# Shaping a nanobody against a biotin/lipoyl-binding carrier protein

The target was a biotin/lipoyl-binding carrier protein from Actinomycetes, possibly just one domain of it.

Target sequence: MPGRRGSPSQAPPHRHLTGGRTGGAPVAEEVRAEMVANVWKVVAAQGDTVDDGDVLVILESMKMEIPVVVETAGTVTELRVGEGDVVQEGDVIAVID

Starting nanobody: QVQLQESGGGSVQAGGSLKLSCAASGRTSKIILMGWFRQAPGQDREFVATIYSKGIANYADSVKGRFTISRDNAKNTGYLQMNSLKPEDTAVYYCAALVYESGSNPGLYWYWGQGTQVTVSS

Modelled complex:
């Protein structure tokens, strides 16, 4: 079970890995959508201090929940999406600096 | 490495209540989501409820209004209060946790308990 993607008995696989892409210091992290999805919940707010693993937003695609997490601690300097928005692959959801 | 231990299962007559608990141990600092899934004999495992660390919860339509999920982040324990139980709620109930792990293979990983039987008789 640990480290395995998806569920062993077909529980919905509404989680997936978000790869880290931060470059050198002190570069802001741009958190991007990895697929077309609806923004179901916005969990963080602009100005929030966040640590790696904190949830920024929860997306929904094909009836699956997809939590979008921070990979580098920082402050949410931009939040570019609201609940009910549709995002496309590559869209910036938030900037963490 | 997270281990999940369910408790609180048992037998109850229709209309009754049970409260399930799920204690997480191990590397529990970044449990994003705790949840409950269930599996009746001959059926696929199905979603029941989930709750994020900040309290956002989601429920299967079949249990809305009857079940309440909660979690105590300080104790790394999740709960499922099941009211107005029906025979169709009979199943093995599995606790699950989605954990963010940093390190050489960073990402989100699912962990599962071994299940606890809930039996609702007419």
């Amino acid at each position: 079970m640990p480290g395995r993607r998806g569920s062993p008995s077909q529980a919905p696989p509404h989680r997936h890995l978000t790869g880290g892409r931060t470059g050198g210091a002190p570069v802001a992290e741009e958190v991007r959508a990895e697929m077309v999805a609806n923004v179901w919940k916005v969990v963080a707010a602009q100005g929030d201090t966040v640590d790696d693993g904190d949830v920024l937003v929860i997306l929904e695609s094909m009836k699956m929940e997809i939590p979008v997490v921070v990979e580098t601690a920082g402050t949410v300097t931009e939040l570019r999406v609201g609940e009910g928005d549709v995002v496309q692959e590559g869209d910036v959801i938030a900037v963490i600096d | 490495q997270v281990q999940l231990q369910e408790s609180g299962g048992g037998s109850v007559q229709a209309g009754g209540s049970l409260k399930l608990s799920c204690a997480a141990s191990g590397r529990t600092s970044k449990i994003i989501l705790m949840g409950w899934f269930r599996q009746a004999p001959g059926q696929d495992r199905e979603f029941v409820a989930t709750i994020y660390s900040k309290g956002i919860a989601n429920y299967a339509d079949s249990v809305k209004g009857r079940f309440t999920i909660s979690r105590d982040n300080a104790k790394n324990t999740g709960y499922l209060q099941m009211n107005s139980l029906k025979p169709e709620d009979t199943a093995v109930y599995y606790c699950a946790a989605l954990v963010y792990e940093s390190g050489s293979n960073p990402g989100l990983y699912w962990y599962w308990g071994q299940g606890t039987q809930v039996t609702v008789s007419s």

Numbering is sequential along each chain, not by an antibody scheme. The target's site combined strand residues, including Trp40, Lys41, Ile58, Glu65, Pro67 and Val69, with loop residues such as Asp52, Gly53 and Asp54.

All structures and binding effects here were computed, not measured, and may be mistaken. Each trial altered the working design, the best binder up to that point, and was compared with it.

## The surface around the target's Pro67

In the first trial, Leu108 to Phe made the binder far inferior in predicted binding. This CDR3 leucine had only grazed the target's Pro67 and Val69, and the variant could not be placed reliably. Such light contact does not explain so large a loss.

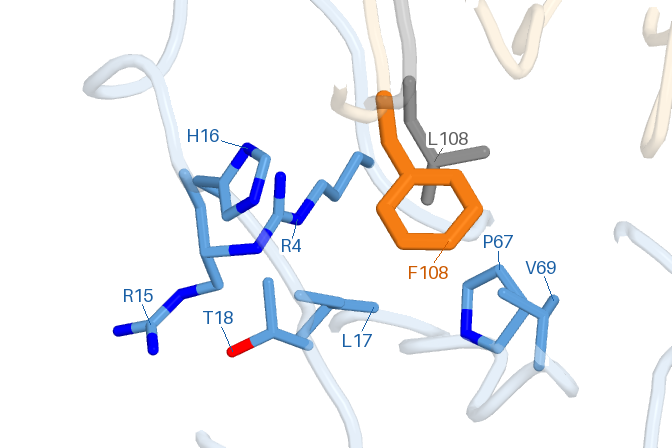
Leu108 to Phe, with the old side chain gray, the new one orange and target residues, including Pro67 and Val69, blue. Each close-up shows one of several predicted models, with close polar atoms joined by dashes; the description keeps to bonds found in a majority of the models.

Carrying Tyr52 to Asp and Leu108 to Ile, the binder was severely impaired in modelled binding. In CDR2, Tyr52 had rested against the target's Ile58 and Pro67 and hydrogen-bonded to its Glu65. No dependable pose remained. Aspartate would lose the ring and bring negative charge near a glutamate, though Ile108 may share the blame.

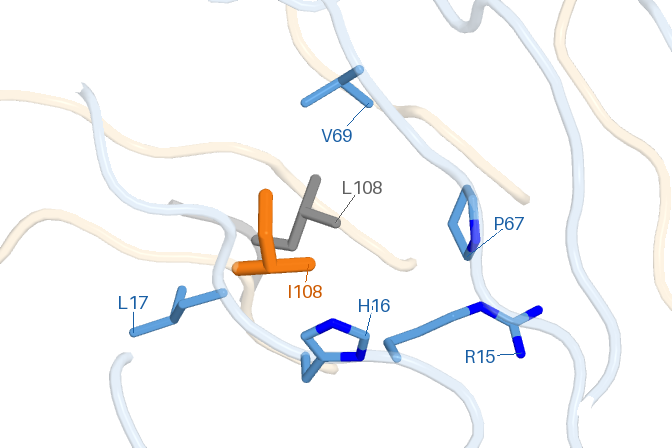
Leu108 to Ile, overlaid on the earlier pose, with the target's Leu17, Pro67 and Val69.

Leu98 to Asp with Tyr100 to Arg seemed to hurt predicted binding badly. These CDR3 residues had covered the target's Pro67 and its Asp52, Gly53 and Val69, respectively. The variant found no convincing placement, perhaps because charges are costly to bury against partly nonpolar surface.

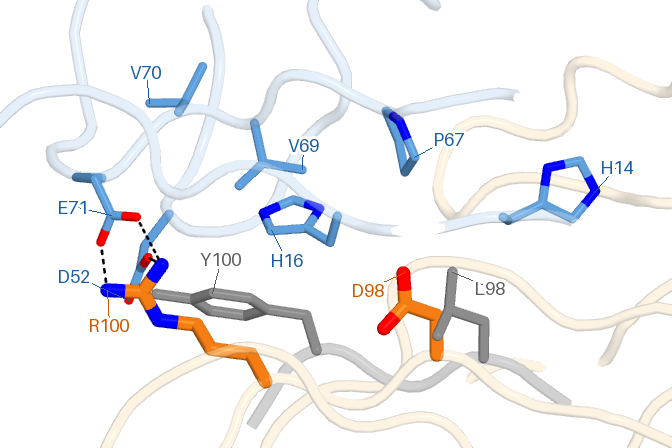
Tyr100 to Arg and Leu98 to Asp, with the target's Asp52, Pro67 and Val69.

Ile32 to Leu with Leu108 to Met left the binder inferior in computed binding. Ile32, in CDR1, had brushed the target's Gly53 and Val55. Both changes preserved hydrophobicity, yet the pose became uncertain, hinting that shape mattered at one position or both.

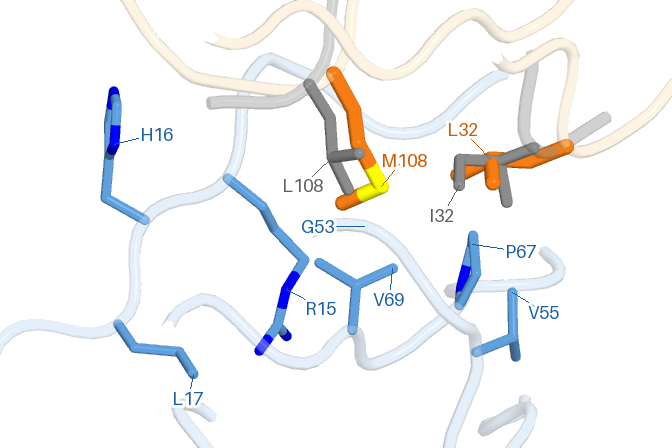
Leu108 to Met and Ile32 to Leu, with the target's Gly53, Val55, Pro67 and Val69.

With Tyr52 to Arg alone, expected binding was greatly impaired. Arginine might in principle pair with the target's Glu65, but no reliable complex emerged. It probably could not replace a flat ring lying on the target's Ile58 and Pro67.

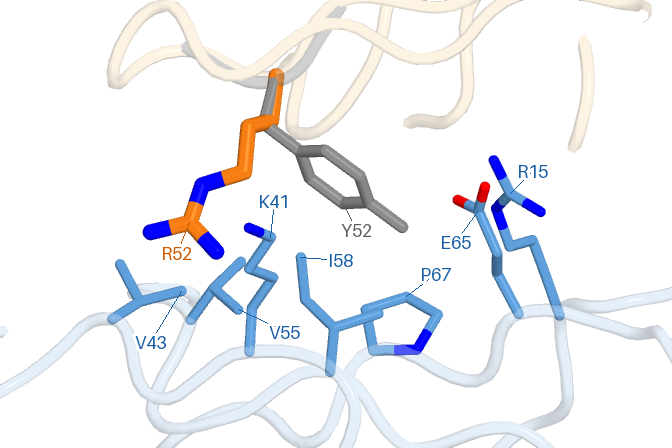
Tyr52 to Arg, overlaid on the earlier pose, with the target's Ile58, Glu65 and Pro67.

## The target's N-terminal stretch and strands

Ile32 to Val with Gly107 to His appeared to help predicted binding, and both entered the working design. Val32 settled against the target's Pro67. Gly107 had skimmed the target's Leu17, whereas His107 leaned on its His14. The binder's framework Phe37 also met the target's Pro8. Either change could have supplied the gain.

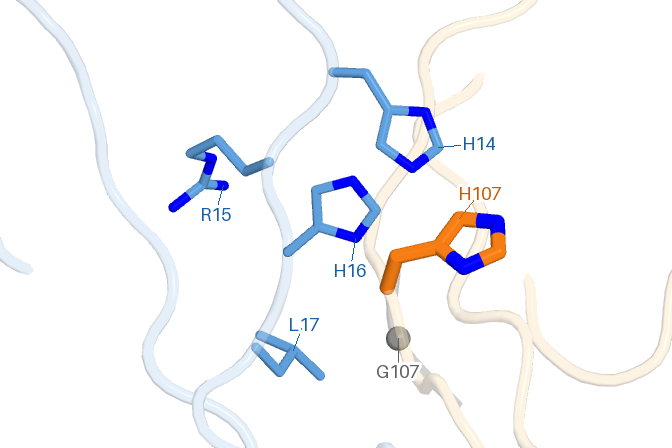
Gly107 to His, with the target's His14, Arg15, His16 and Leu17.

Leu33 to Phe with Asn58 to Ser made for a far inferior predicted binder, with no trustworthy pose. Leu33 had scarcely reached the target's Glu65, while Asn58 lay against its Trp40. Serine may have been too short, or phenylalanine too bulky.

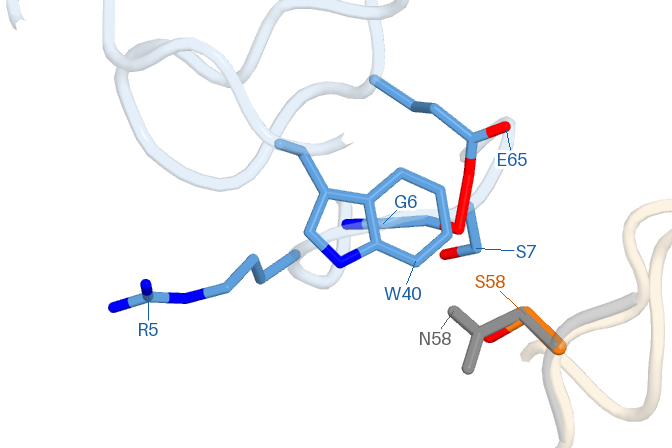
Asn58 to Ser, overlaid on the earlier pose, with the target's Trp40 and Glu65.

Bearing Ile56 to Val and Ser102 to Arg, the binder was heavily impaired in modelled binding. Ile56 had nestled against the target's Trp40 and Ile58, and Ser102 had grazed its Asp52. The pose became unreliable, possibly through reduced hydrophobic cover or poor accommodation of arginine.

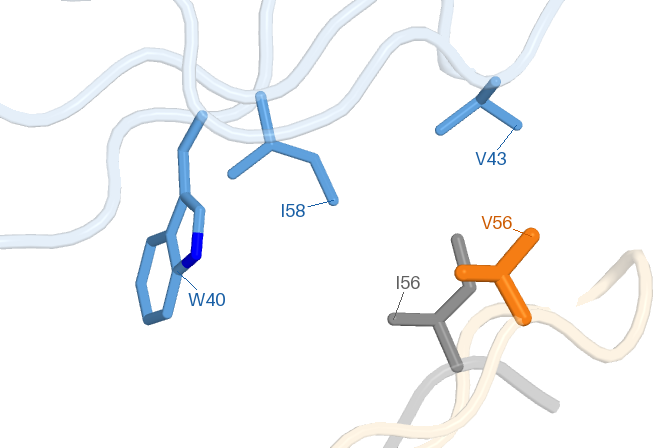
Ile56 to Val, with the target's Trp40, Val43 and Ile58.

His107 to Ala looked neutral for predicted binding, so histidine stayed. Alanine touched the target's His16 in place of His14. The histidine ring therefore seemed dispensable, although this did not separate the earlier benefit of Val32 from that of replacing glycine.

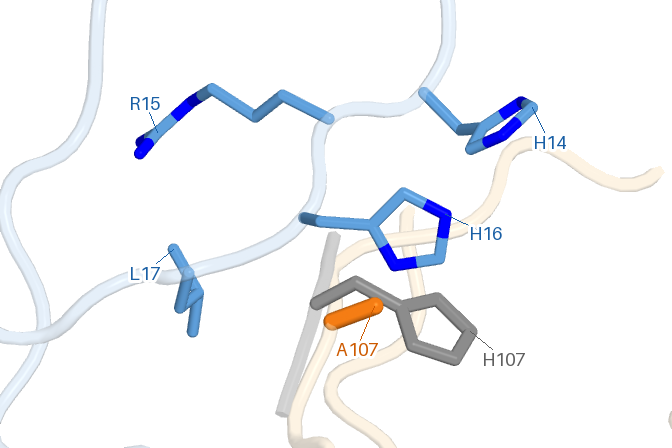
His107 to Ala, with the target's His14 and His16.

## CDR2 and CDR3 across the site

Tyr100 to Phe with Leu108 to Phe gave inferior computed binding. In a shifted pose, Phe100 kept the target's Gly53 and Val69 but lost its Leu17 and Asp52. Position 108 traded a backbone hydrogen bond to the target's Arg15 and contact with Leu17 for packing on its Pro12, Pro67 and Val69. The binder's Ser102 gained a hydrogen bond to the target's Asp52, but new contacts evidently did not compensate.

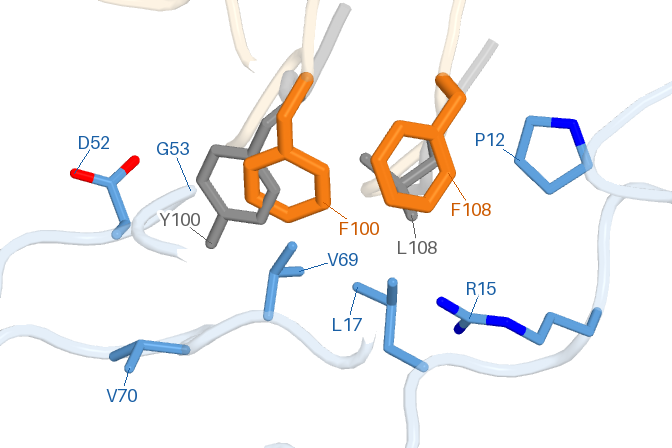
Tyr100 to Phe and Leu108 to Phe, with the target's Arg15, Asp52, Gly53 and Val69.

With Ala57 to Asp and Leu98 to Gln, the binder was improved in predicted binding, and both were carried forward. Asp57 brushed the target's Trp40, where alanine had made no steady contact, while Gln98 touched its Pro67 more lightly than leucine had. As the pose shifted, the binder's Leu108 settled on the target's Val69 and its Phe37 left the target's Pro8. Reseating may have mattered more than either side chain's own contacts.

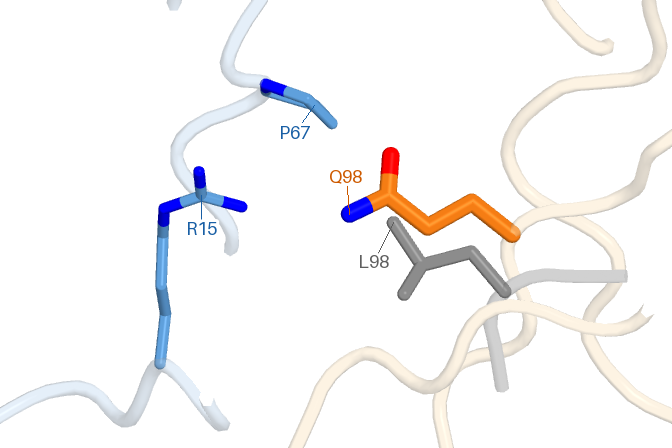
Leu98 to Gln, with the target's Arg15 and Pro67.

Asn58 to Gln with Tyr100 to Ser seemed to damage expected binding severely, leaving no credible placement. Asn58 had lain on the target's Trp40 and hydrogen-bonded to its Glu65. A longer amide might misalign that bond, while serine could hardly cover the surface beneath the binder's Tyr100.

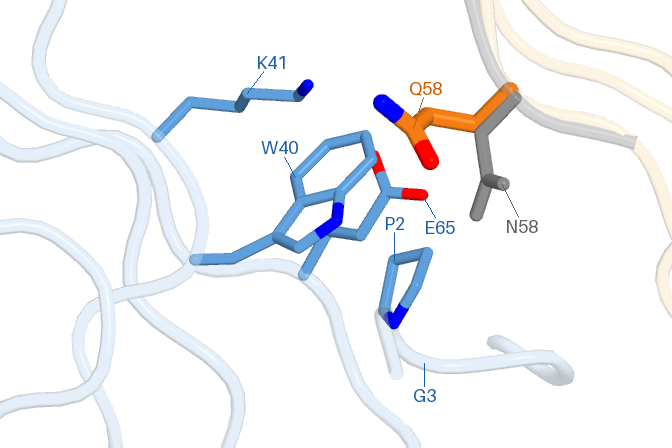
Asn58 to Gln, overlaid on the earlier pose, with the target's Trp40 and Glu65.

Ile56 to Met with Tyr100 to Phe made the binder far inferior in modelled binding. Methionine retained the target's Lys41 and Ile58 but lost Trp40 and Val43. Phe100 kept tyrosine's partners and added the target's Glu71. The pose moved, and the binder's Lys30 switched its salt bridge from the target's Asp54 to Asp52. Losing isoleucine's branched shape or tyrosine's hydroxyl could each have contributed.

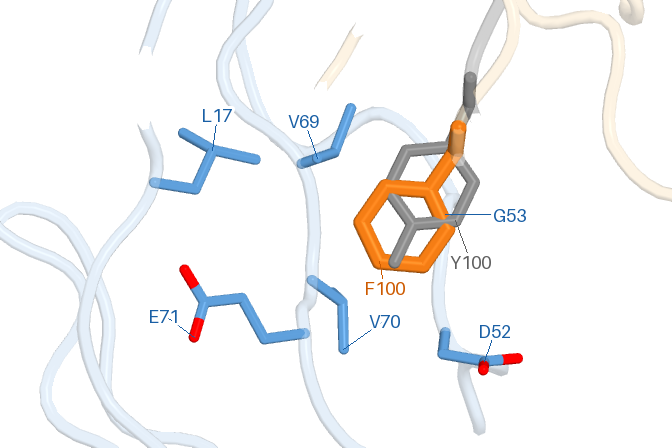
Tyr100 to Phe, with the target's Asp52, Gly53, Val69 and Glu71.

## The binder's loops in and around the interface

Carrying Ser104 to Pro, the binder was essentially unchanged in predicted binding, and serine stayed. Neither residue contacted the target steadily. This part of CDR3 apparently tolerated a stiffer backbone, despite a shift in pose.

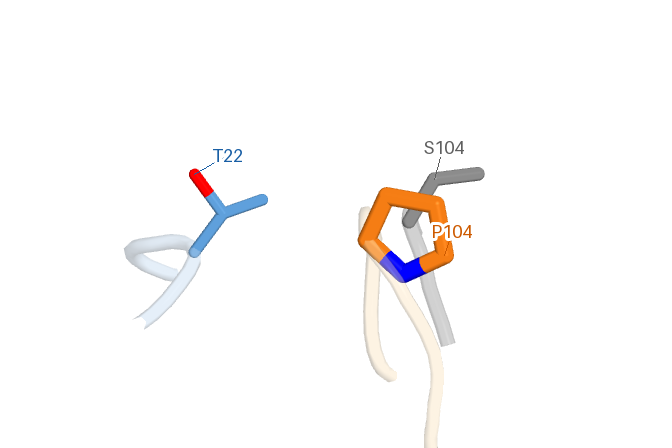
Ser104 to Pro, with the old binder overlaid on the new pose and the target's Thr22.

Leu33 to Val seemed to help computed binding and joined the working design. Valine gave up leucine's faint contact with the target's Glu65. In the adjusted pose, the binder's Tyr100 gained a hydrogen bond to the target's Asp52, while its Ile56 left the target's Val43. The benefit was presumably indirect, with a smaller side chain letting the loops settle differently.

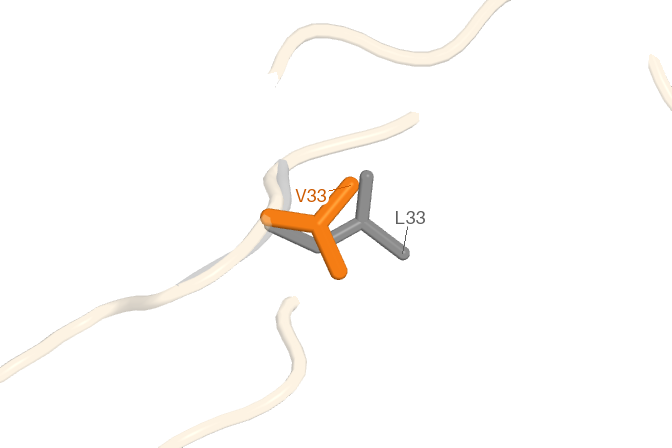
Leu33 to Val, with the old binder overlaid on the new pose and no target residue near enough to draw.

Tyr52 to Phe with Tyr109 to Glu left the binder far inferior in predicted binding, without a dependable pose. Phenylalanine kept the ring but lacked the hydroxyl to bond with the target's Glu65. Tyr109 had no steady target contact, but replacing it could have disturbed CDR3, so the cause remained open.

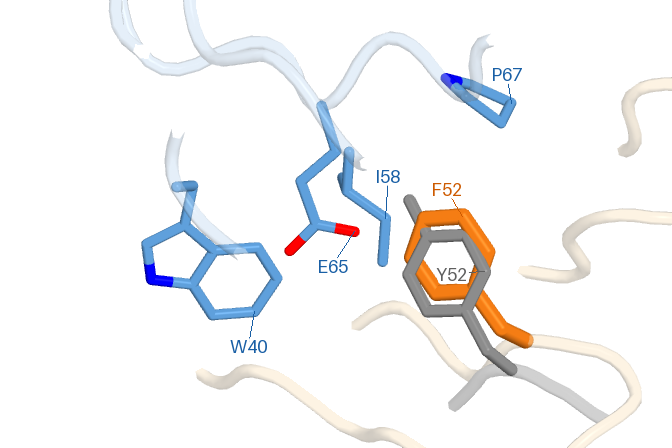
Tyr52 to Phe, with the target's Trp40, Ile58, Glu65 and Pro67.

## What the target wants from a binder

The best design combined Ile32 to Val, Leu33 to Val, Ala57 to Asp, Leu98 to Gln and Gly107 to His. Its predicted binding was far better than the starting nanobody's, with moderate confidence in the interface.

Final sequence: QVQLQESGGGSVQAGGSLKLSCAASGRTSKIVVMGWFRQAPGQDREFVATIYSKGIDNYADSVKGRFTISRDNAKNTGYLQMNSLKPEDTAVYYCAAQVYESGSNPHLYWYWGQGTQVTVSS

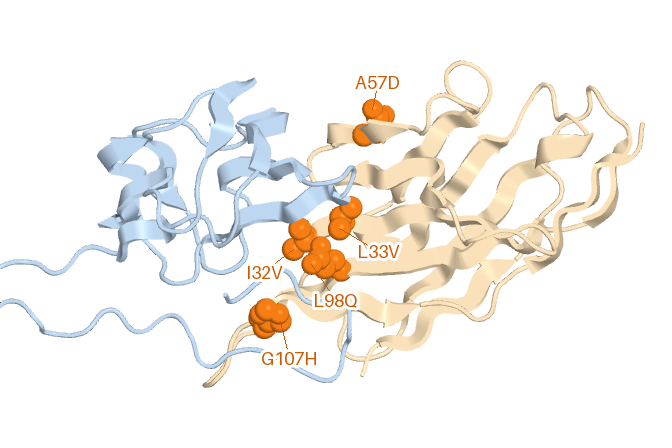
The final complex, with the target pale blue, the binder pale orange and the changed side chains as orange spheres.

The predictions favored keeping the binder's tyrosines at 52 and 100, each pairing ring packing with a hydrogen bond, to the target's Glu65 and Asp52 respectively. They favored branched Ile56 against the target's Trp40, Lys41 and Ile58, and short polar Asn58 and Thr50 bonding to its Glu65. The binder's Lys30 supplied positive charge for the target's Asp54, Val32 and Gln98 covered its Pro67, and Leu108 covered its Val69.

Around that core, the predictions favored a compact valine at binder position 33 and accepted variation at 104 and 107. They argued against arginine at 52 and phenylalanine at 108. Other replacements at 52, 56, 58, 100 and 108 also fared poorly, even conservative ones, but only in pairs, so those warnings are less certain.